Side-chain edits in a minibinder against a bacterial DUF86 domain-containing protein

The target was a bacterial DUF86 domain-containing protein with this sequence: MGFVCGCASVCCGRLCVSSRDWIHWVRDILEAIGDIQEYTQGLDPDTFASNKRTLHAVVYCLIVIGEAERHIPEDVKARHPDAPWHSMRGMRNFLVHEYPWVSPSVIWETATKNLPPLVEPLQRMIEAEA

The starting design was an 85-residue minibinder: GVFKELMNKLILFLIWSAKNPKETLEKFAKILKKLLKGKDKEVEEIEKEISGDDFKELLKEFKKVAKENPEETRKFIKKMPKYLD

This is the structural model for those sequences.
């Protein structure tokens, strides 16, 4: 990132934004996935479902992932169509609107089966665009 | 219950497994409509165009639950598009 504010000194109170400021949202997604992996390590579906503290922590991370996805520009996402952008957003939308209805097994499967494959493509995305 | 469990499976499939979630949802909605009108042959014709063991198994459960809970299923299918945006 290398930006110079083009504004006069008074306008320097306004942040100069890199054309790649969306990269931190992708890093936020990766961090949340890593947190989920840590929180679920060593558990099985039954111990996960019975541990409300861990369940709530994973749900929070899933919402962070979907919220971060919404801040990434559509043209950027179009360049990386192999990442399941709609799935990240869809999971957050389902959780936000229907959380009491959501079974722990759906959260567990998302955390342990659907999210890990995203790590490498998202890391490559950062490397390609950084 | 059985209805809640199925709807969670349907959501997970649409969000993470379906190649085209909106088209897949439209197929479930079309099947629901014809099933509730007793048009079983038209439902069977739609089912013949569906591939994938997971999709077929989910559909089998969906038909059973939809017949037992027609209004709840209709309301749930109507809500689904907002999760896919």
């Amino acid at each position: 990132m290398g930006f110079v504010c083009g504004c006069a000194s008074v306008c320097c109170g306004r942040l100069c934004v890199s054309s790649r400021d969306w990269i931190h949202w992708v890093r936020d997604i990766l961090e949340a996935i890593g947190d989920i992996q840590e929180y679920t390590q060593g558990l099985d579906p039954d111990t996960f479902a019975s541990n409300k503290r861990t369940l709530h922590a994973v749900v929070y991370c899933l919402i962070v992932i979907g919220e971060a996805e919404r801040h990434i520009p559509e043209d950027v996402k179009a360049r990386h169509p192999d990442a399941p952008w709609h799935s990240m957003r869809g999971m957050r939308n389902f959780l936000v609107h229907e959380y009491p209805w959501v079974s722990p097994s759906v959260i567990w499967e998302t955390a342990t089966k659907n999210l890990p494959p995203l790590v490498e493509p998202l890391q490559r995305m950062i490397e390609a665009e950084a | 219950g059985v209805f809640k469990e199925l709807m969670n499976k349907l959501i997970l499939f649409l969000i993470w497994s379906a190649k085209n979630p909106k088209e897949t949802l439209e197929k479930f909605a079309k099947i629901l409509k014809k099933l509730l009108k007793g048009k079983d042959k038209e439902v069977e014709e739609i089912e013949k165009e569906i591939s994938g063991d997971d999709f077929k198994e989910l559909l089998k459960e969906f038909k059973k639950v939809a017949k037992e809970n027609p209004e709840e299923t209709r309301k749930f299918i109507k809500k689904m598009p907002k999760y896919l945006d």

All structures and binding effects described here were predicted by computation, and none was measured.

The first mutant carried Ile15Phe, in the binder's first helix. Ile15 had rested against the target's Ser87, Gly90 and Met91, with its backbone hydrogen-bonded to Ser87. The edit was predicted to diminish binding relative to the starting design, which remained the current lead. Phenylalanine kept the hydrogen bond and reached the target's Phe94, but no longer packed against Ser87. A broad, flat ring probably fitted this stretch of helix less closely than a branched aliphatic chain.

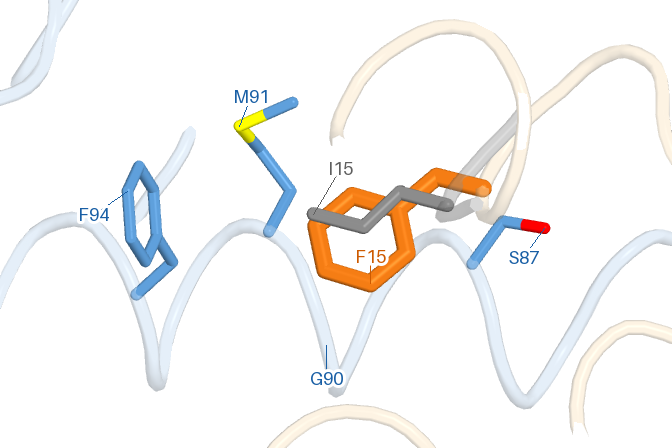
Ile15Phe beside the target's Ser87, Gly90, Met91 and Phe94, with the old side chain in gray, the new one in orange and target residues in blue. Here and below, any dashes link polar atoms that lie close in one sampled model; the text counts only contacts that most of the models share.

Asp85Gln changed the binder's C-terminal residue, whose backbone had formed a hydrogen bond with the target's Arg89. This mutant was expected to be a weaker binder. The bond disappeared, and glutamine only grazed the target's Asn93. The negative side chain may have helped to hold the flexible chain end near the positive arginine.

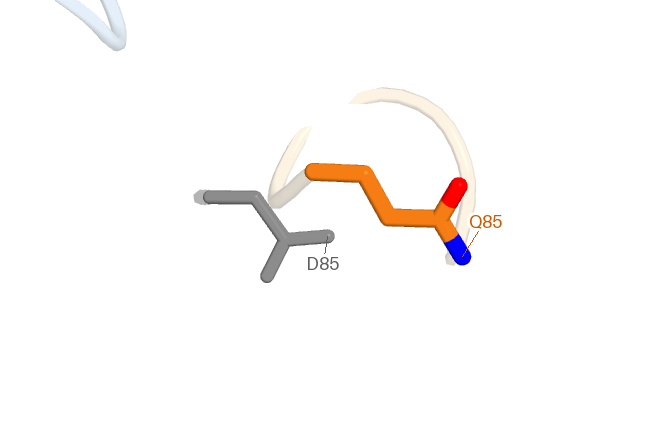
Asp85Gln, with no target residue close enough to be drawn.

Met7Val and Lys79Phe were made together. Met7, in the binder's first helix, had lain against the target's Trp101, while Lys79, in the fifth helix, had formed a salt bridge with the target's Glu98. The pair was predicted to impair binding severely. Valine still touched Trp101, but phenylalanine merely leaned on Glu98, and the binder's Phe76 and Asp85 lost their target contacts. Setting a nonpolar ring beside a carboxylate was a plausible cost, as was shortening the methionine, but their shares could not be separated.

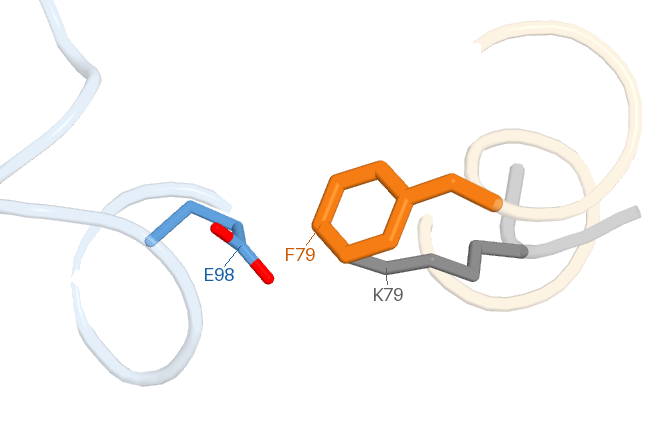
Lys79Phe and the target's Glu98.

Phe3Pro replaced an aromatic residue near the start of the first helix that had packed against the target's Trp101. It was expected to reduce affinity sharply. Proline made no lasting contact with the target, and the binder's Asp85 again let go of Arg89. The tryptophan had lost a nonpolar partner, and proline's constrained backbone may also have altered the first helical turn.

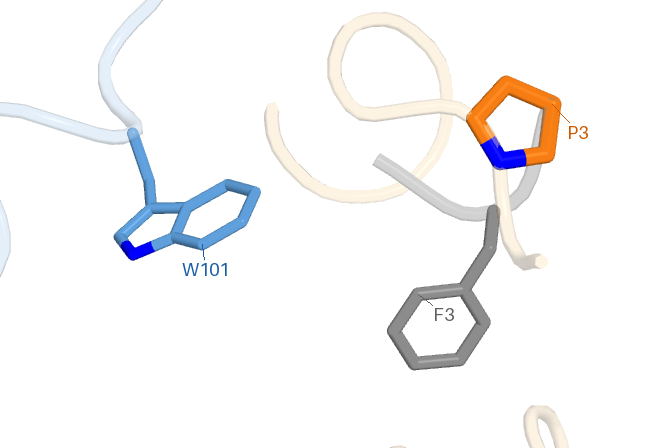
Phe3Pro and the target's Trp101.

Ile15Thr returned to the binder position facing the target's Ser87, Gly90 and Met91. This edit was predicted to be very harmful. Threonine kept the backbone hydrogen bond and touched Ser87 and Met91, but lost Gly90, while the binder's Phe76 and Asp85 also disengaged. Glycine leaves a hollow on a helix surface, and the smaller, more polar threonine probably filled it poorly. Together with the phenylalanine mutant, this suggested that both shape and nonpolar bulk mattered here.

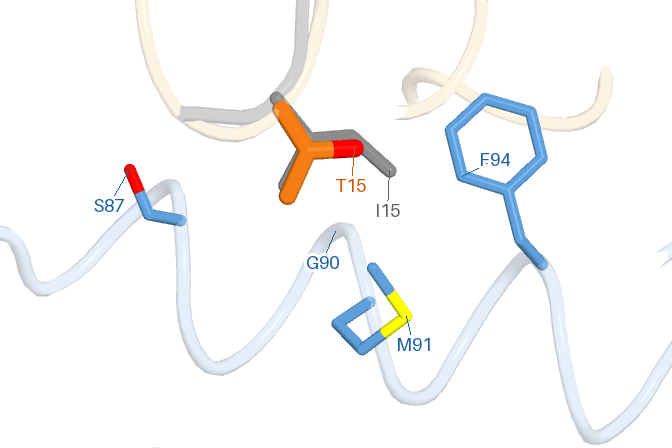
Ile15Thr with the target's Ser87, Gly90, Met91 and Phe94.

Lys82Glu reversed a charge in the binder's fifth helix, where lysine had only brushed the target's Asn93, His97 and Glu98. The reversal was predicted to diminish binding. Glutamate retained just a faint contact with Asn93. Since charges act over a distance, repulsion from Glu98 could have mattered even at this fringe of the interface.

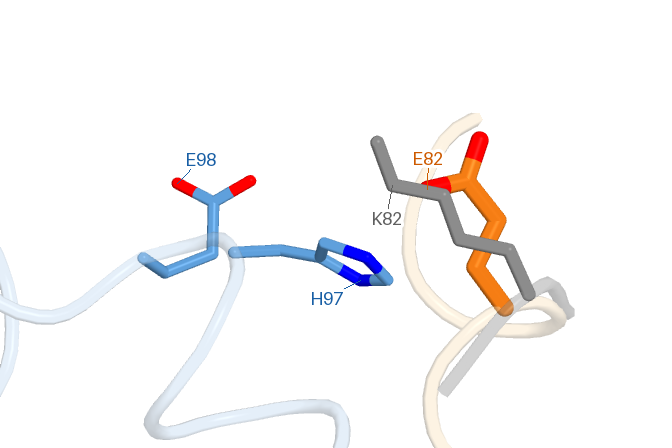
Lys82Glu near the target's His97 and Glu98.

Tyr83Arg altered the next binder residue, which had packed against the target's Phe94, His97 and Glu98 and hydrogen-bonded to Glu98. The mutant was expected to be a weaker binder than the current lead. Arginine touched only His97 and formed no salt bridge with Glu98, and contacts shifted as far away as the binder's Lys4 and Asn8. Tyrosine probably suited this mixed surface because it combined a ring for packing with a hydroxyl for the carboxylate.

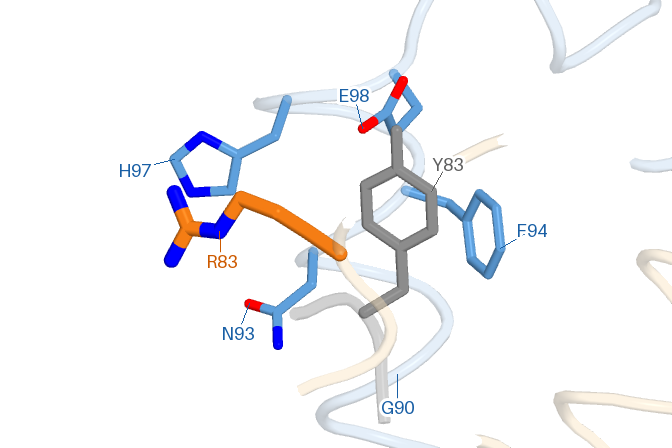
Tyr83Arg among the target's Gly90, Asn93, Phe94, His97 and Glu98.

Lys4Arg exchanged one basic residue for another in the binder's first helix, where lysine had lain along the target's Trp101. The edit was predicted to boost binding, and this mutant became the current lead. Arginine kept the packing and added a hydrogen bond to the Trp101 backbone, although the binder's Asn8 lost its own bond there. The binder's Lys82 also settled against the target's His97. The guanidinium group, a flat array of hydrogen-bond donors, was probably well matched to the exposed carbonyls of this target loop.

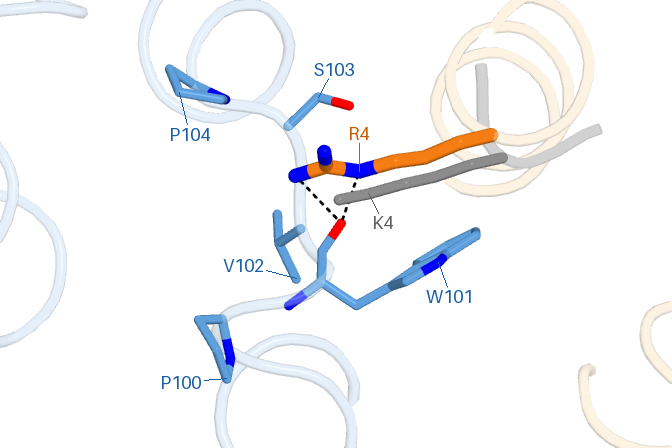
Lys4Arg beside the target's Pro100, Trp101, Val102, Ser103 and Pro104.

Pro81Lys changed a residue in the binder's fifth helix that had made no persistent target contact. It was predicted to impair binding relative to the Arg4 design. Lysine found no partner either, but contacts were reshuffled elsewhere: the binder's Arg4 and Glu5 lost hydrogen bonds to the target's Trp101 and Ser103, while Asn8 regained its bond to Trp101. No direct contact explained the result, though proline may have helped to shape the binder's C-terminal end.

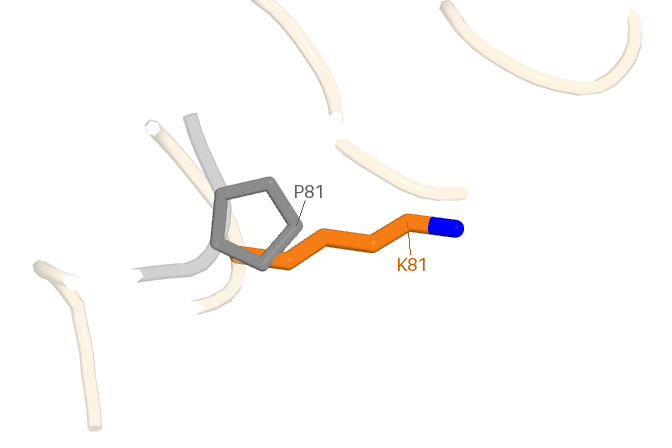
Pro81Lys, with no target residue near enough to appear.

Asp85Glu lengthened the binder's terminal side chain, at the residue whose backbone bonded to the target's Arg89. The edit was predicted to be harmless but to bring no clear gain, and it was not carried forward. The bond to Arg89 survived, and the backbone of the binder's Tyr83 gained one to the target's Asn93. Set beside the glutamine mutant, this suggested that negative charge mattered more than length.

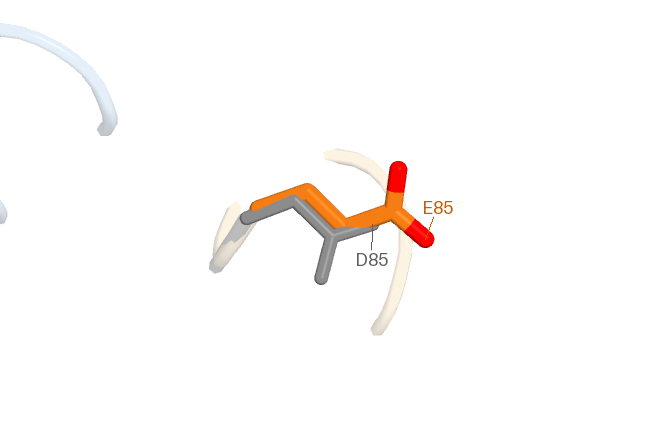
Asp85Glu, with no target residue within drawing range.

Asn8Ser shortened a first-helix residue that had packed against the target's Val102, Ser103 and Val106 and hydrogen-bonded to both the backbone and side chain of Ser103. A large reduction in affinity was expected. Serine kept the bond to the Ser103 backbone but lost the other, along with the Val102 contact, and the binder's Arg4 lost its bond to Trp101. Asparagine's amide can donate and accept at separate atoms, and a short hydroxyl probably could not span the same partners.

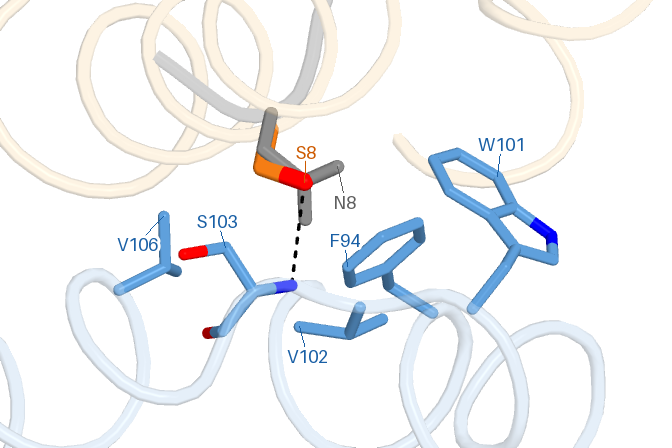
Asn8Ser with the target's Phe94, Trp101, Val102, Ser103 and Val106.

Glu5Leu and Leu12Phe were combined in the binder's first helix. Glu5 had hydrogen-bonded to the target's Ser103, and Leu12 had rested on the target's Val106 and Glu109. This mutant was expected to be a much weaker binder. Leu5 only skimmed Ser103 and Ser105, while Phe12 left Glu109 to lie against Phe94, Val106 and Thr110. The binder's Ile15 meanwhile lost a contact it had acquired with Phe94. The missing hydrogen bond, crowding by the new ring, or both could have been responsible.

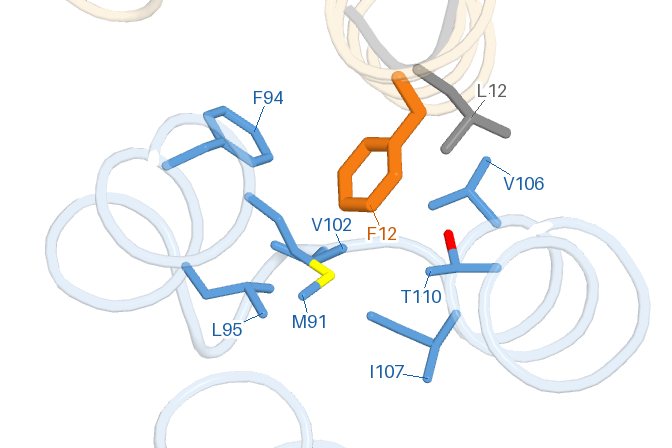
Leu12Phe amid the target's Met91, Phe94, Leu95, Val102, Val106, Ile107 and Thr110.

Leu12His, made alone, replaced the same binder leucine facing the target's Val106 and Glu109. It was predicted to improve binding and was carried forward with Arg4 as the current lead. Histidine preserved both packing contacts and added hydrogen bonds to the target's Thr110 and Asn114. The site lay where nonpolar and polar surfaces met, and an imidazole could probably serve both, whereas leucine had nothing to offer the polar groups.

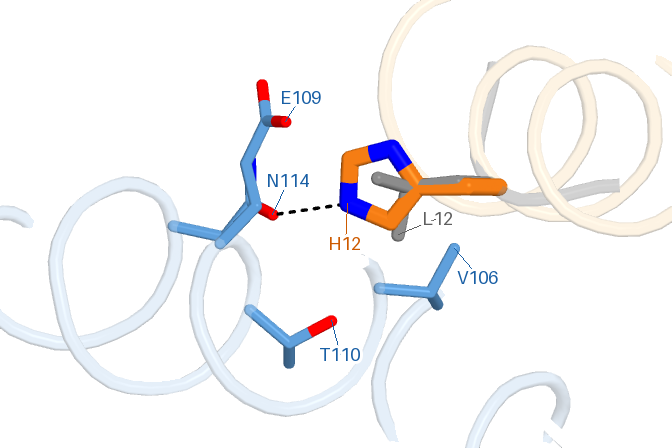
Leu12His with the target's Val106, Glu109, Thr110 and Asn114.

Met7Gln put a polar side chain of similar length in place of the binder methionine that lay on the target's Trp101. The edit was predicted to diminish binding greatly. Glutamine still touched the tryptophan, but the binder's Arg4 lost both its packing and its hydrogen bond there, and Glu5 lost its bond to Ser103. New contacts from the binder's Asn8, Ile11 and Trp16 evidently did not compensate. This position seemed to need a long nonpolar chain, which would also fit the earlier mutant containing valine.

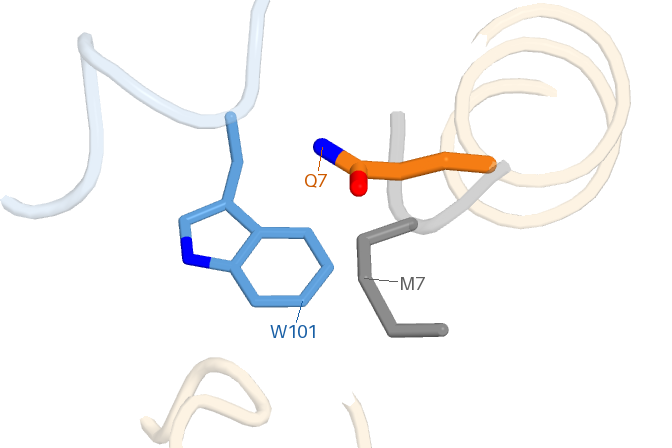
Met7Gln and the target's Trp101.

Ile11Ala and Lys79Arg were introduced together. The binder's Ile11 had packed against the target's Phe94, and Lys79 had paired with the target's Glu98. The combination was expected to enhance affinity, and the mutant became the current lead. Alanine still touched Phe94, and arginine kept the salt bridge. The binder's Phe76 now reached Phe94 as well, while Phe3 and Asn8 renewed contacts with Trp101, although Trp16 lost the target's Leu118. A smaller residue at position 11 may have let the surfaces settle closer, or arginine may have held the carboxylate better, but neither edit was tested alone.

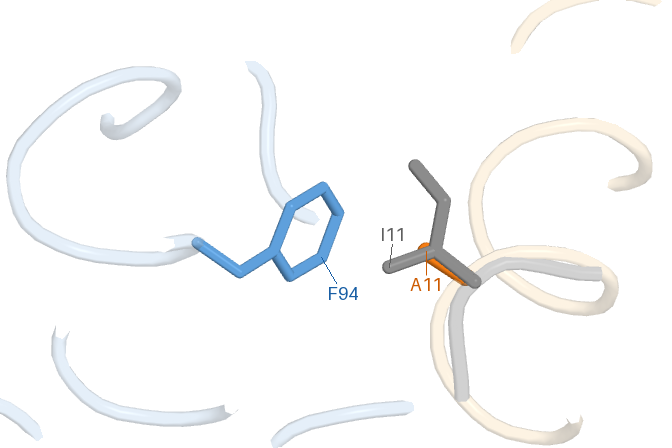
Ile11Ala and the target's Phe94.

Asn8Thr revisited the binder asparagine, which in the current lead packed against the target's Val102 and Ser103 and hydrogen-bonded to Ser103 and the Trp101 backbone. The edit was predicted to be harmful and was not kept. Threonine packed more widely, touching the target's Phe94, Trp101, Val102, Ser103 and Val106, but formed none of the hydrogen bonds. As with serine, the likely shortcoming was the missing amide, for which extra packing did not make up.

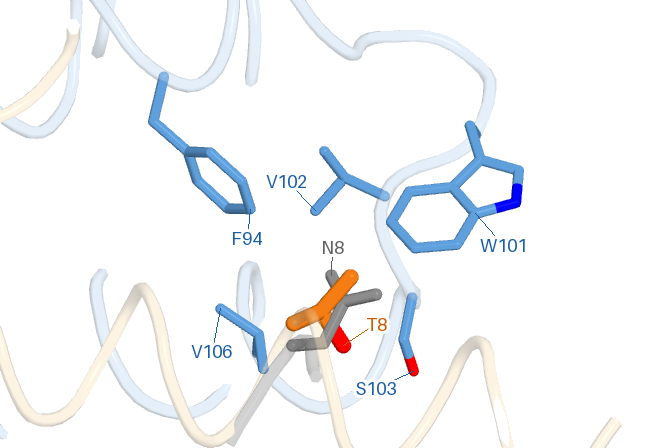
Asn8Thr with the target's Phe94, Trp101, Val102, Ser103 and Val106.

The best design overall carried Lys4Arg, Ile11Ala, Leu12His and Lys79Arg. It had a confidently modelled interface and was expected to be a much stronger binder than the starting design. Its sequence was: GVFRELMNKLAHFLIWSAKNPKETLEKFAKILKKLLKGKDKEVEEIEKEISGDDFKELLKEFKKVAKENPEETRKFIKRMPKYLD

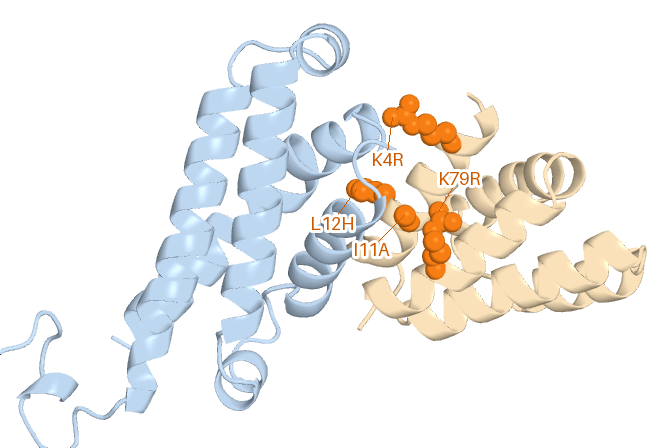
The whole final complex, with the target in pale blue, the binder in pale orange and the side chains that differ from the start as orange spheres.

Around the target's Trp101, the predictions favored nonpolar cover from the binder's Phe3 and Met7, joined by the unedited Phe76. Along the same target loop they favored well-placed hydrogen bonds: Arg4 to the backbone from Pro100 to Val102, and Asn8 to Trp101 and Ser103, with Glu5 bonding nearby to Ser103 and Ser105. Against the target's helices they favored a ring with polar atoms at binder position 12 and isoleucine at 15, beside the unedited Trp16, which lay against Ser87, Met91, Thr110, Asn114 and Leu115. Alanine at 11, facing Phe94, was supported only in combination with Arg79.

At the binder's other end, the predictions favored basic residues at 79 and 82 near the target's Glu98, proline at 81, tyrosine at 83, and an acidic residue at 85 near the target's Arg89. They disfavored proline at 3, a polar residue at 7, short hydroxyl side chains at 8, a bulkier or a smaller polar residue at 15, arginine at 83, and negative charge beside Glu98.